# Meeting a RimI-like Acetylase: Charge, Aromatics and a Strand Edge

The target is a RimI-like enzyme from Gammaproteobacteria, of the kind that acetylates ribosomal protein S18. The patch chosen here poses a mixed chemical problem. Acidic side chains sit near a glutamine and a histidine, aromatic rings and greasy side chains lie close by, and a β-strand offers its backbone for pairing. A binder must answer charge with charge, cover the greasy parts, and leave few polar groups without a partner.

Target sequence, possibly one domain of the full protein: MLIRPVEPSDAEPLLAMLQESGQFDDEGLLHVRDTLKNYFSGESDELWFSAEQQGLAGIAYCAPEVMTSDVWNLLMLWISPSSQRQGVGQALINQVEKELRNKHARLLLVETSSLIDFSAARAFYSKQGFINEARIRNYYAINEDKVIFTKDMQK

Starting binder, a 67-residue miniprotein: MEPTETQRRRDPFGRVYTVHIYRDPEKPGIRRSRIDYDDGDVEFYVLAANDDGGFITRLFRSRRSRR

Structure prediction before any mutation:
């Protein structure tokens, strides 16, 4: 398994993976494409990593948190269904953390949901040493809370 | 696709914007939103999860002008 920065040749396989997830409509995929174009132009501070395991197995996308210095937000971690439960997510997050420590980041955030659909994601972040930092009740809708995990990048 | 909810709002800096929210009735925790600003800017947000892979969707934000 190879973890590396996303390159222009990865753009179409990456968009295909997100399309197959069923989580992005055509307009959403256009916005991912635009984000990647900005990243490849060198005008972006964002981080994109791919995991390769006989093709694209997963991606991670991380960006600076607005209104802060040295705080970063993990904006996407998506693993191909055929590659799940094989340590791909752990490998990707480890690479994000390594890069952020090299950049002297202070804090890595991830925002998720209180709903049962997100229970595996919450368990994953706890296993990776993230702290369940905050819960904002009814943020997304009645009985759908925002849950925020954090990890101290200076440890 | 038609939004399940549409609201018109004003941000603290006075910009008027319209929020379109799209929800999957079979997966109510999954949502997408589009924010159309009166000056032509657009933002997109996705909240979704994998069942088994530790997927963490995120507030994916992209800005582009409609002009």
């Amino acid at each position: 398994m190879l973890i590396r920065p996303v390159e222009p040749s990865d753009a179409e396989p990456l968009l295909a993976m997100l399309q197959e997830s069923g989580q992005f409509d055509d307009e959403g995929l256009l916005h991912v494409r635009d984000t990647l174009k900005n990243y490849f132009s060198g005008e972006s501070d964002e981080l994109w990593f791919s995991a390769e395991q006989q093709g694209l197995a997963g991606i991670a996308y991380c960006a600076p948190e607005v209104m802060t210095s040295d705080v970063w937000n993990l904006l996407m971690l998506w693993i191909s269904p055929s590659s799940q439960r094989q340590g791909v997510g752990q490998a990707l997050i480890n690479q994000v953390e390594k890069e952020l420590r090299n950049k002297h980041a202070r804090l890595l955030l991830v925002e998720t949901s209180s709903l049962i659909d997100f229970s595996a994601a919450r368990a994953f972040y706890s296993k990776q040493g993230f702290i369940n930092e905050a819960r904002i009740r009814n943020y997304y809708a009645i009985n759908e809370d925002k849950v925020i995990f954090t990890k101290d990048m200076q440890k | 696709m038609e939004p399940t909810e549409t609201q018109r709002r004003r941000d603290p800096f006075g910009r008027v914007y319209t929020v379109h929210i799209y929800r999957d009735p079979e997966k109510p925790g999954i949502r997408r939103s589009r924010i159309d600003y009166d000056d032509g800017d657009v933002e997109f947000y996705v909240l979704a999860a994998n069942d088994d892979g530790g997927f963490i969707t995120r507030l994916f934000r992209s800005r582009r002008s409609r002009r």

The binder reaches the target mostly through its strands 3, 4 and 5 and the loop between the last two. At the start, its R34 forms a salt bridge with the target's E27, its R23 does the same with E144, and its F55 covers L77 and W78.

Every structure and every outcome below is a model's prediction; none has been tested in the lab.

## The loop between strands 4 and 5, and its flanks

The first round makes two mutations in the binder's loop, A49E and D51E, and the pair is expected to hurt. Before the change, A49 rests against the target's F118, while D51 only grazes A120. The model no longer places the variant with confidence, so there are no new contacts to read. A larger, charged glutamate is probably a poor neighbor for F118's ring.

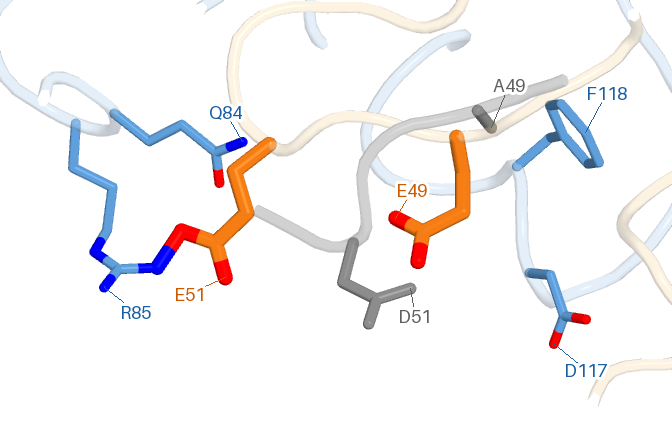
A49E and D51E on the binder, with the old side chains in gray, the new ones in orange and the target's Q84, R85, D117 and F118 in blue. These views use one predicted model apiece and draw its polar contacts as dashes; the description keeps to bonds found in a majority of the models.

Next come L59R and F60Y, side by side on strand 5. The double mutant is predicted to be a weaker binder. L59 has no steady partner on the target, but F60 lies against V32 and Y61. The new pose is again uncertain. Tyrosine's added hydroxyl may be less welcome in that spot, though L59R could equally be to blame.

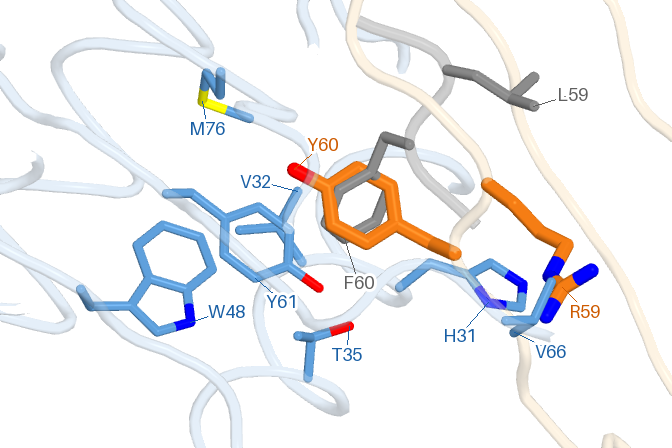
F60Y and L59R laid onto the earlier design's pose, near the target's H31, V32, T35, W48, Y61, V66 and M76.

The third round returns to the loop with A49I and D51W, and computed binding drops sharply. Isoleucine is greasy, as alanine is, so charge cannot be the complaint at position 49 this time. Both new side chains are much bulkier than the old ones, and the loop may have little room for them. The model gives no reliable placement that would settle it.

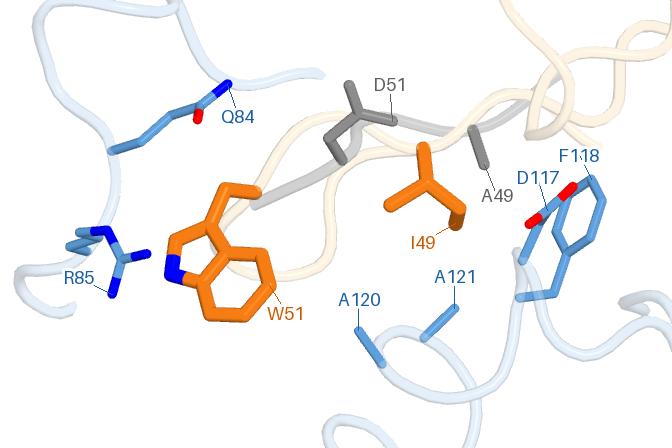
A49I and D51W beside the target's Q84, R85, D117, F118, A120 and A121.

Three mutations follow: L47M on strand 4, D52R in the loop and F60W on strand 5. Together they underperform the best design so far in silico. The original L47 covers the target's F118 and Y140, D52 sits against Q84, and F60 keeps its place by V32 and Y61. Tryptophan may simply be too large for F60's position, but the pose is unreliable and nothing separates the three changes.

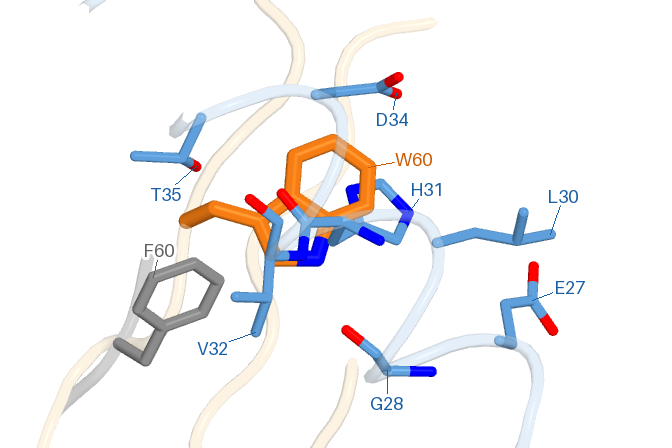
F60W laid onto the earlier design's pose, near the target's E27, G28, L30, H31, V32, D34 and T35.

## Strand 5 along the target's strands

The next round changes two neighbors on strand 5, T57N and R58T. This pair is expected to be a stronger binder, and it becomes the best design so far. T57 had only light contact with the target's L75 and E111. N57 hydrogen-bonds to T112 and to the backbone of E111, pairs backbone to backbone with L77, and touches A121 and Y125. R58 had paired with L75; T58 instead hydrogen-bonds to Q23 and rests on F24. The whole pose shifts, so L59 now pairs with L75 and F60 reaches F24, while N50 loses W78 and I79. Asparagine's polar side chain probably suits the polar groups around E111 and T112.

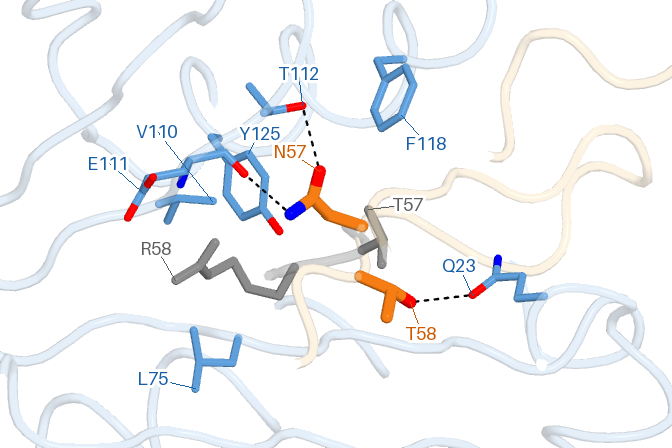
T57N and R58T, with the target's Q23, L75, V110, E111, T112, F118 and Y125.

I56K, at the end of the loop, is then paired with L59H on strand 5, for a predicted loss. I56 had covered the target's I79; K56 lies against W78 instead. H59 keeps the backbone pairing with L75 and adds a hydrogen bond to E111, yet the design still falls behind. A likely reason is that charged lysine replaces a greasy contact poorly.

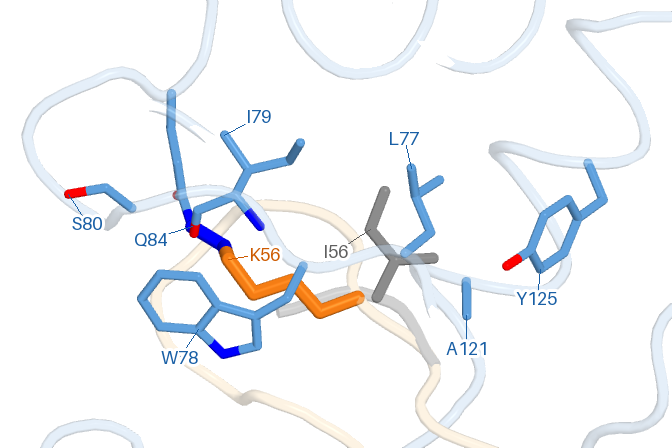
I56K near the target's L77, W78, I79, S80, Q84, A121 and Y125.

## Around the target's Q23, F24 and H31

R32Y on strand 3 and N50D in the loop come next, and computed binding goes down. R32 had only brushed the target's G22, Q23 and F24. Y32 does more, contacting Q23 and F24 and hydrogen-bonding to Q23's backbone. D50, however, loses N50's hydrogen bond to Q23, T58 loses its own, V46 lets go of Q23, and F55 leaves L77. Those losses may outweigh the tyrosine's gains.

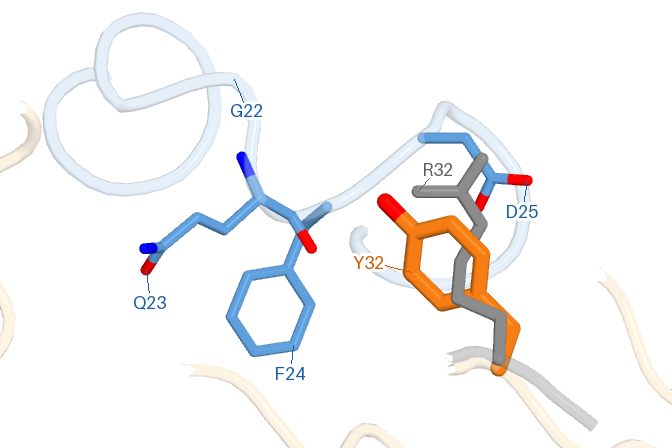
R32Y beside the target's G22, Q23, F24 and D25.

The following round mutates two strand 5 residues that face the target's helix, F60K and S62H. The variant is predicted to be far weaker. In the best design so far, F60 nestles among F24, H31, V32, T35 and Y61, while S62 hydrogen-bonds to H31. No trustworthy pose emerges for the mutant. Putting a positive charge where a ring met mostly greasy and aromatic neighbors is a plausible cause, with S62H's share unknown.

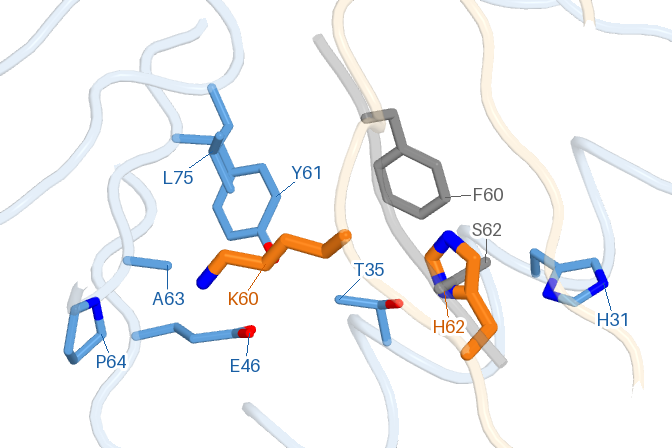
F60K and S62H laid onto the earlier design's pose, near the target's H31, T35, E46, Y61, A63, P64 and L75.

V46A on strand 4 joins F60Y on strand 5, and the combination underperforms in silico. V46 had covered the target's Q23 and F24; the smaller A46 only skims F24. Y60 keeps V32 and Y61 and gains a hydrogen bond to T35, but gives up F24 and H31. Nearby, N57 loses its bond to T112 and T58 its bond to Q23. Less cover over F24 probably contributes.

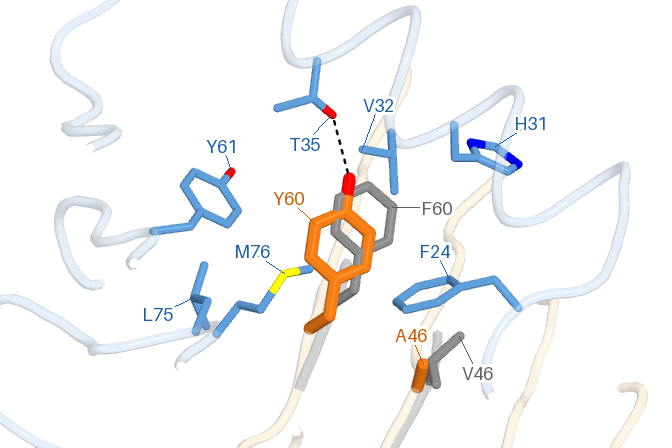
F60Y and V46A, with the target's F24, H31, V32, T35, Y61, L75 and M76.

R32T on strand 3 and G54A in the loop leave predicted binding about level, so the best design so far stays in place. R32 and G54 made only glancing contact, the latter with the target's Q84. T32 grazes Q23 and A54 grazes W78. With so little at stake on either side, a flat result is unsurprising, even though V46 loses Q23 and R61 loses L75.

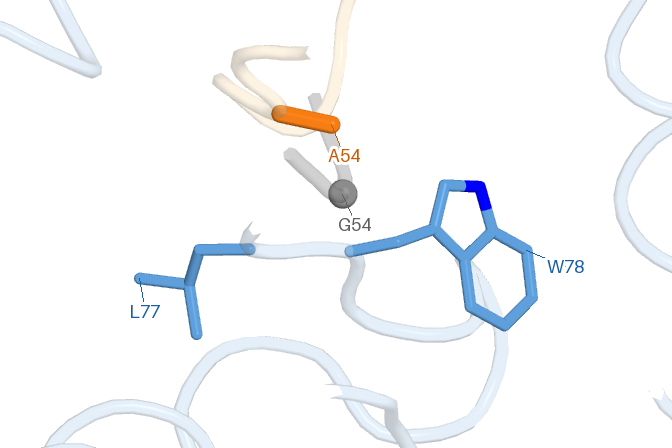
G54A, with the old binder laid onto the new pose, near the target's L77 and W78.

## The acidic patch and the outer salt bridge

Three mutations arrive together: R34H on strand 3, V42T on strand 4 and N50D in the loop. This set is expected to help, and it is carried forward. R34 had a salt bridge with the target's E27; H34 still touches E27 and now hydrogen-bonds to D25. V42 had only skimmed E27 and H31, whereas T42 hydrogen-bonds to both. R32 gains a salt bridge with D25, and D50 gives up the bond to Q23. A polar side chain at position 42 probably suits its polar neighbors better than valine did, though the three mutations are not separated.

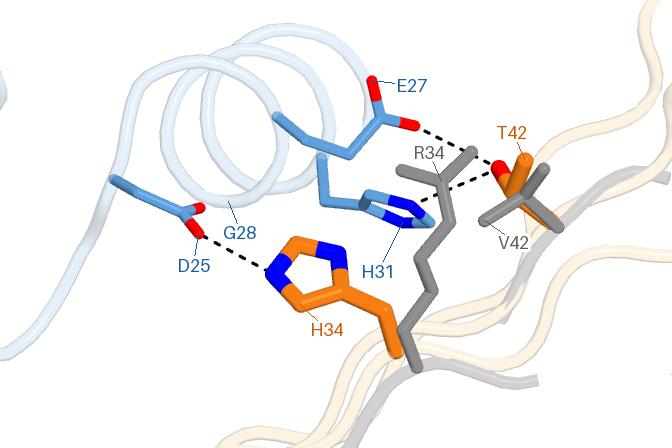
R34H and V42T, with the target's D25, E27, G28 and H31.

R23Y, in a loop at the edge of the interface, is tried with S62K on strand 5, and a large predicted loss follows. R23 forms a salt bridge with the target's E144, which neutral tyrosine cannot replace. S62 hydrogen-bonds to H31 and sits against it. The mutant's placement is too uncertain to show what either new side chain does, so the blame cannot be divided.

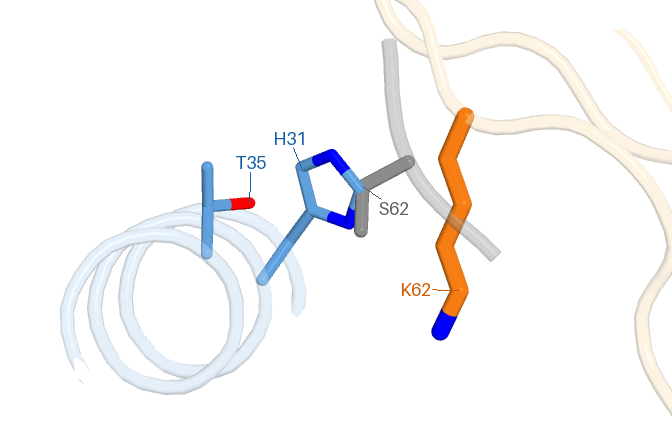
S62K near the target's H31 and T35.

The next variant combines R32L on strand 3, L47I on strand 4 and N57R on strand 5. It is predicted to bind far less well. L32 still touches the target's D25, but the salt bridge is gone, and leucine cannot answer that negative charge. I47 keeps F118 and Y140 and adds T112. R57 retains its bond to E111's backbone but loses T112 and Y125. The lost charge pair is a reasonable suspect, not a proven one.

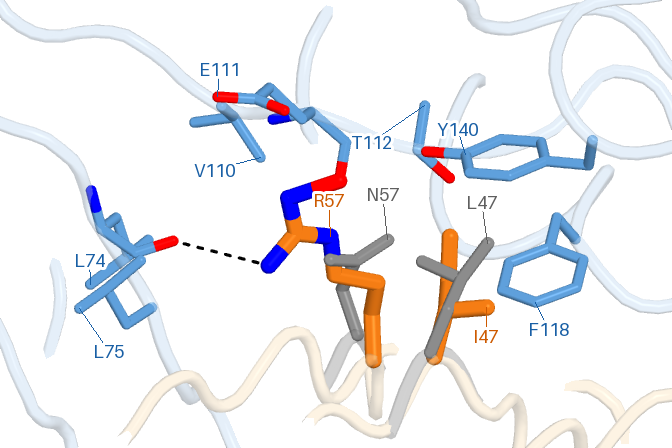
N57R and L47I, with the target's L74, L75, V110, E111, T112, F118 and Y140.

## The loop again, and the strands beside it

I30V on strand 3 and D52M in the loop are expected to hurt. V30 holds the same contact with the target's Q23 that I30 had, and M52 gains a backbone hydrogen bond to Q84. Around them, D51 and G53 lose backbone bonds to Q84 and W78, while G54 swaps its pairing with I79 for a bond to Q84. This reshuffling does not clearly explain the loss.

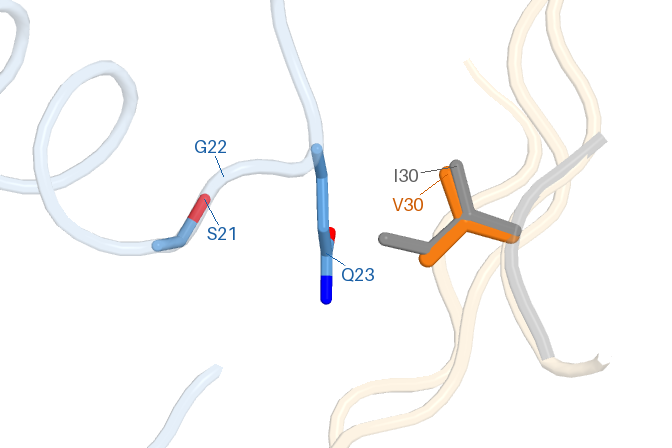
I30V beside the target's S21, G22 and Q23.

D51P in the loop and L59N on strand 5 come as a pair, and the result outperforms the best design so far in silico, taking its place. P51 gives up D51's backbone bond to the target's Q84 and merely grazes D117. N59 keeps the backbone pairing with L75 and trades leucine's greasy contact for a hydrogen bond to E111. Polar asparagine may be the better match for E111, but H59 made a similar bond in a losing pair, so that bond alone is no guarantee.

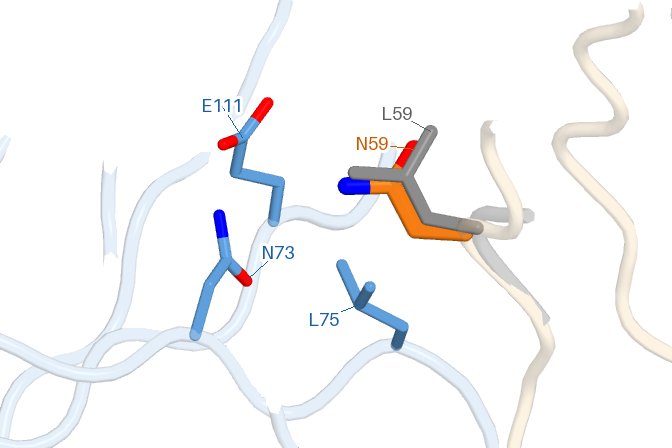
L59N near the target's N73, L75 and E111.

Three strand 4 residues change at once: F44R, V46L and A48W. Computed binding falls steeply, and the previous design stands. F44 had covered the target's F24, G28 and H31. R44 instead forms salt bridges with D25 and E27, but R32 loses its own with D25, and H34 loses its hydrogen bonds to both acids. L46 keeps F24 but not Q23, and W48 still meets Q23. The new charge pairs seem to replace old ones while the cover from F44's ring disappears.

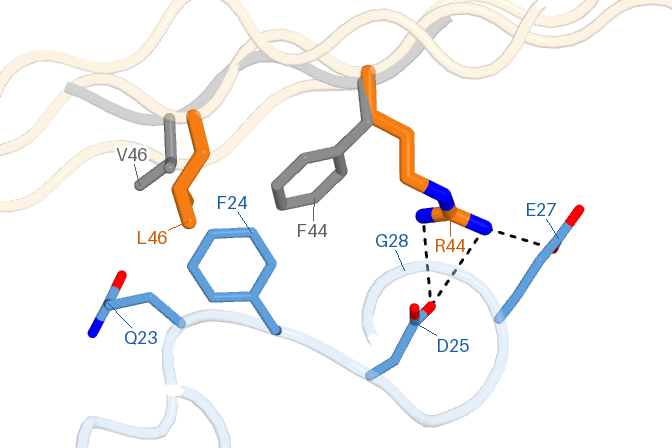
F44R and V46L, with the old binder laid onto the new pose, near the target's Q23, F24, D25, E27 and G28.

## What this target wants from a binder

The overall best is the design with D51P and L59N, built on the earlier gains. It is predicted to be a far stronger binder than the starting design.

Final binder sequence: MEPTETQRRRDPFGRVYTVHIYRDPEKPGIRRSHIDYDDGDTEFYVLAADPDGGFINTNFRSRRSRR

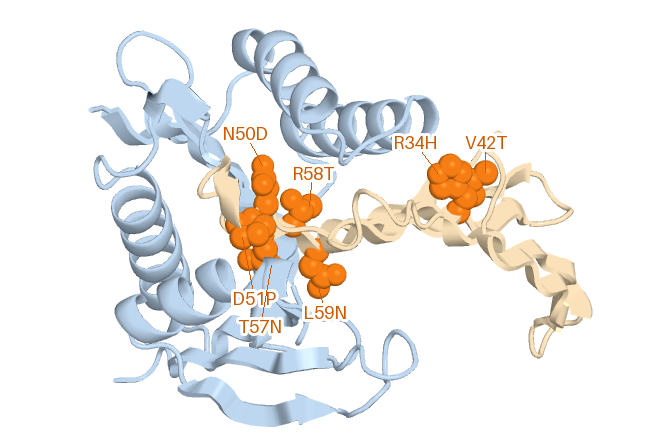
The whole final complex, with the target in pale blue, the binder in pale orange and the side chains that differ from the start as orange spheres.

The predictions favor a binder that splits its work by chemistry. Positive charge belongs opposite the target's acids: R23 by E144, R32 by D25, R61 by E65 and R64 by D34. R32 seems replaceable only while it lacks that salt bridge. Small or medium polar side chains suit the mixed ground: H34 and T42 near D25, E27 and H31, S62 on H31, N57 and N59 along E111, and T58 at Q23.

Greasy and aromatic side chains should cover the rest. F60 and F44 serve F24 and H31, V46 serves F24, L47 meets F118 and Y140, and I56 reaches L77, I79 and F124. Every replacement tried at F60 lost, whether tyrosine, tryptophan or lysine, though always with a companion mutation.

The predictions advise against bulk or charge at A49, lysine at I56, and larger basic side chains at S62. These warnings also come from combined mutations, so they are leads to test one at a time. One loose end remains: the binder's D36 sits near the target's E27, where two negative charges may repel.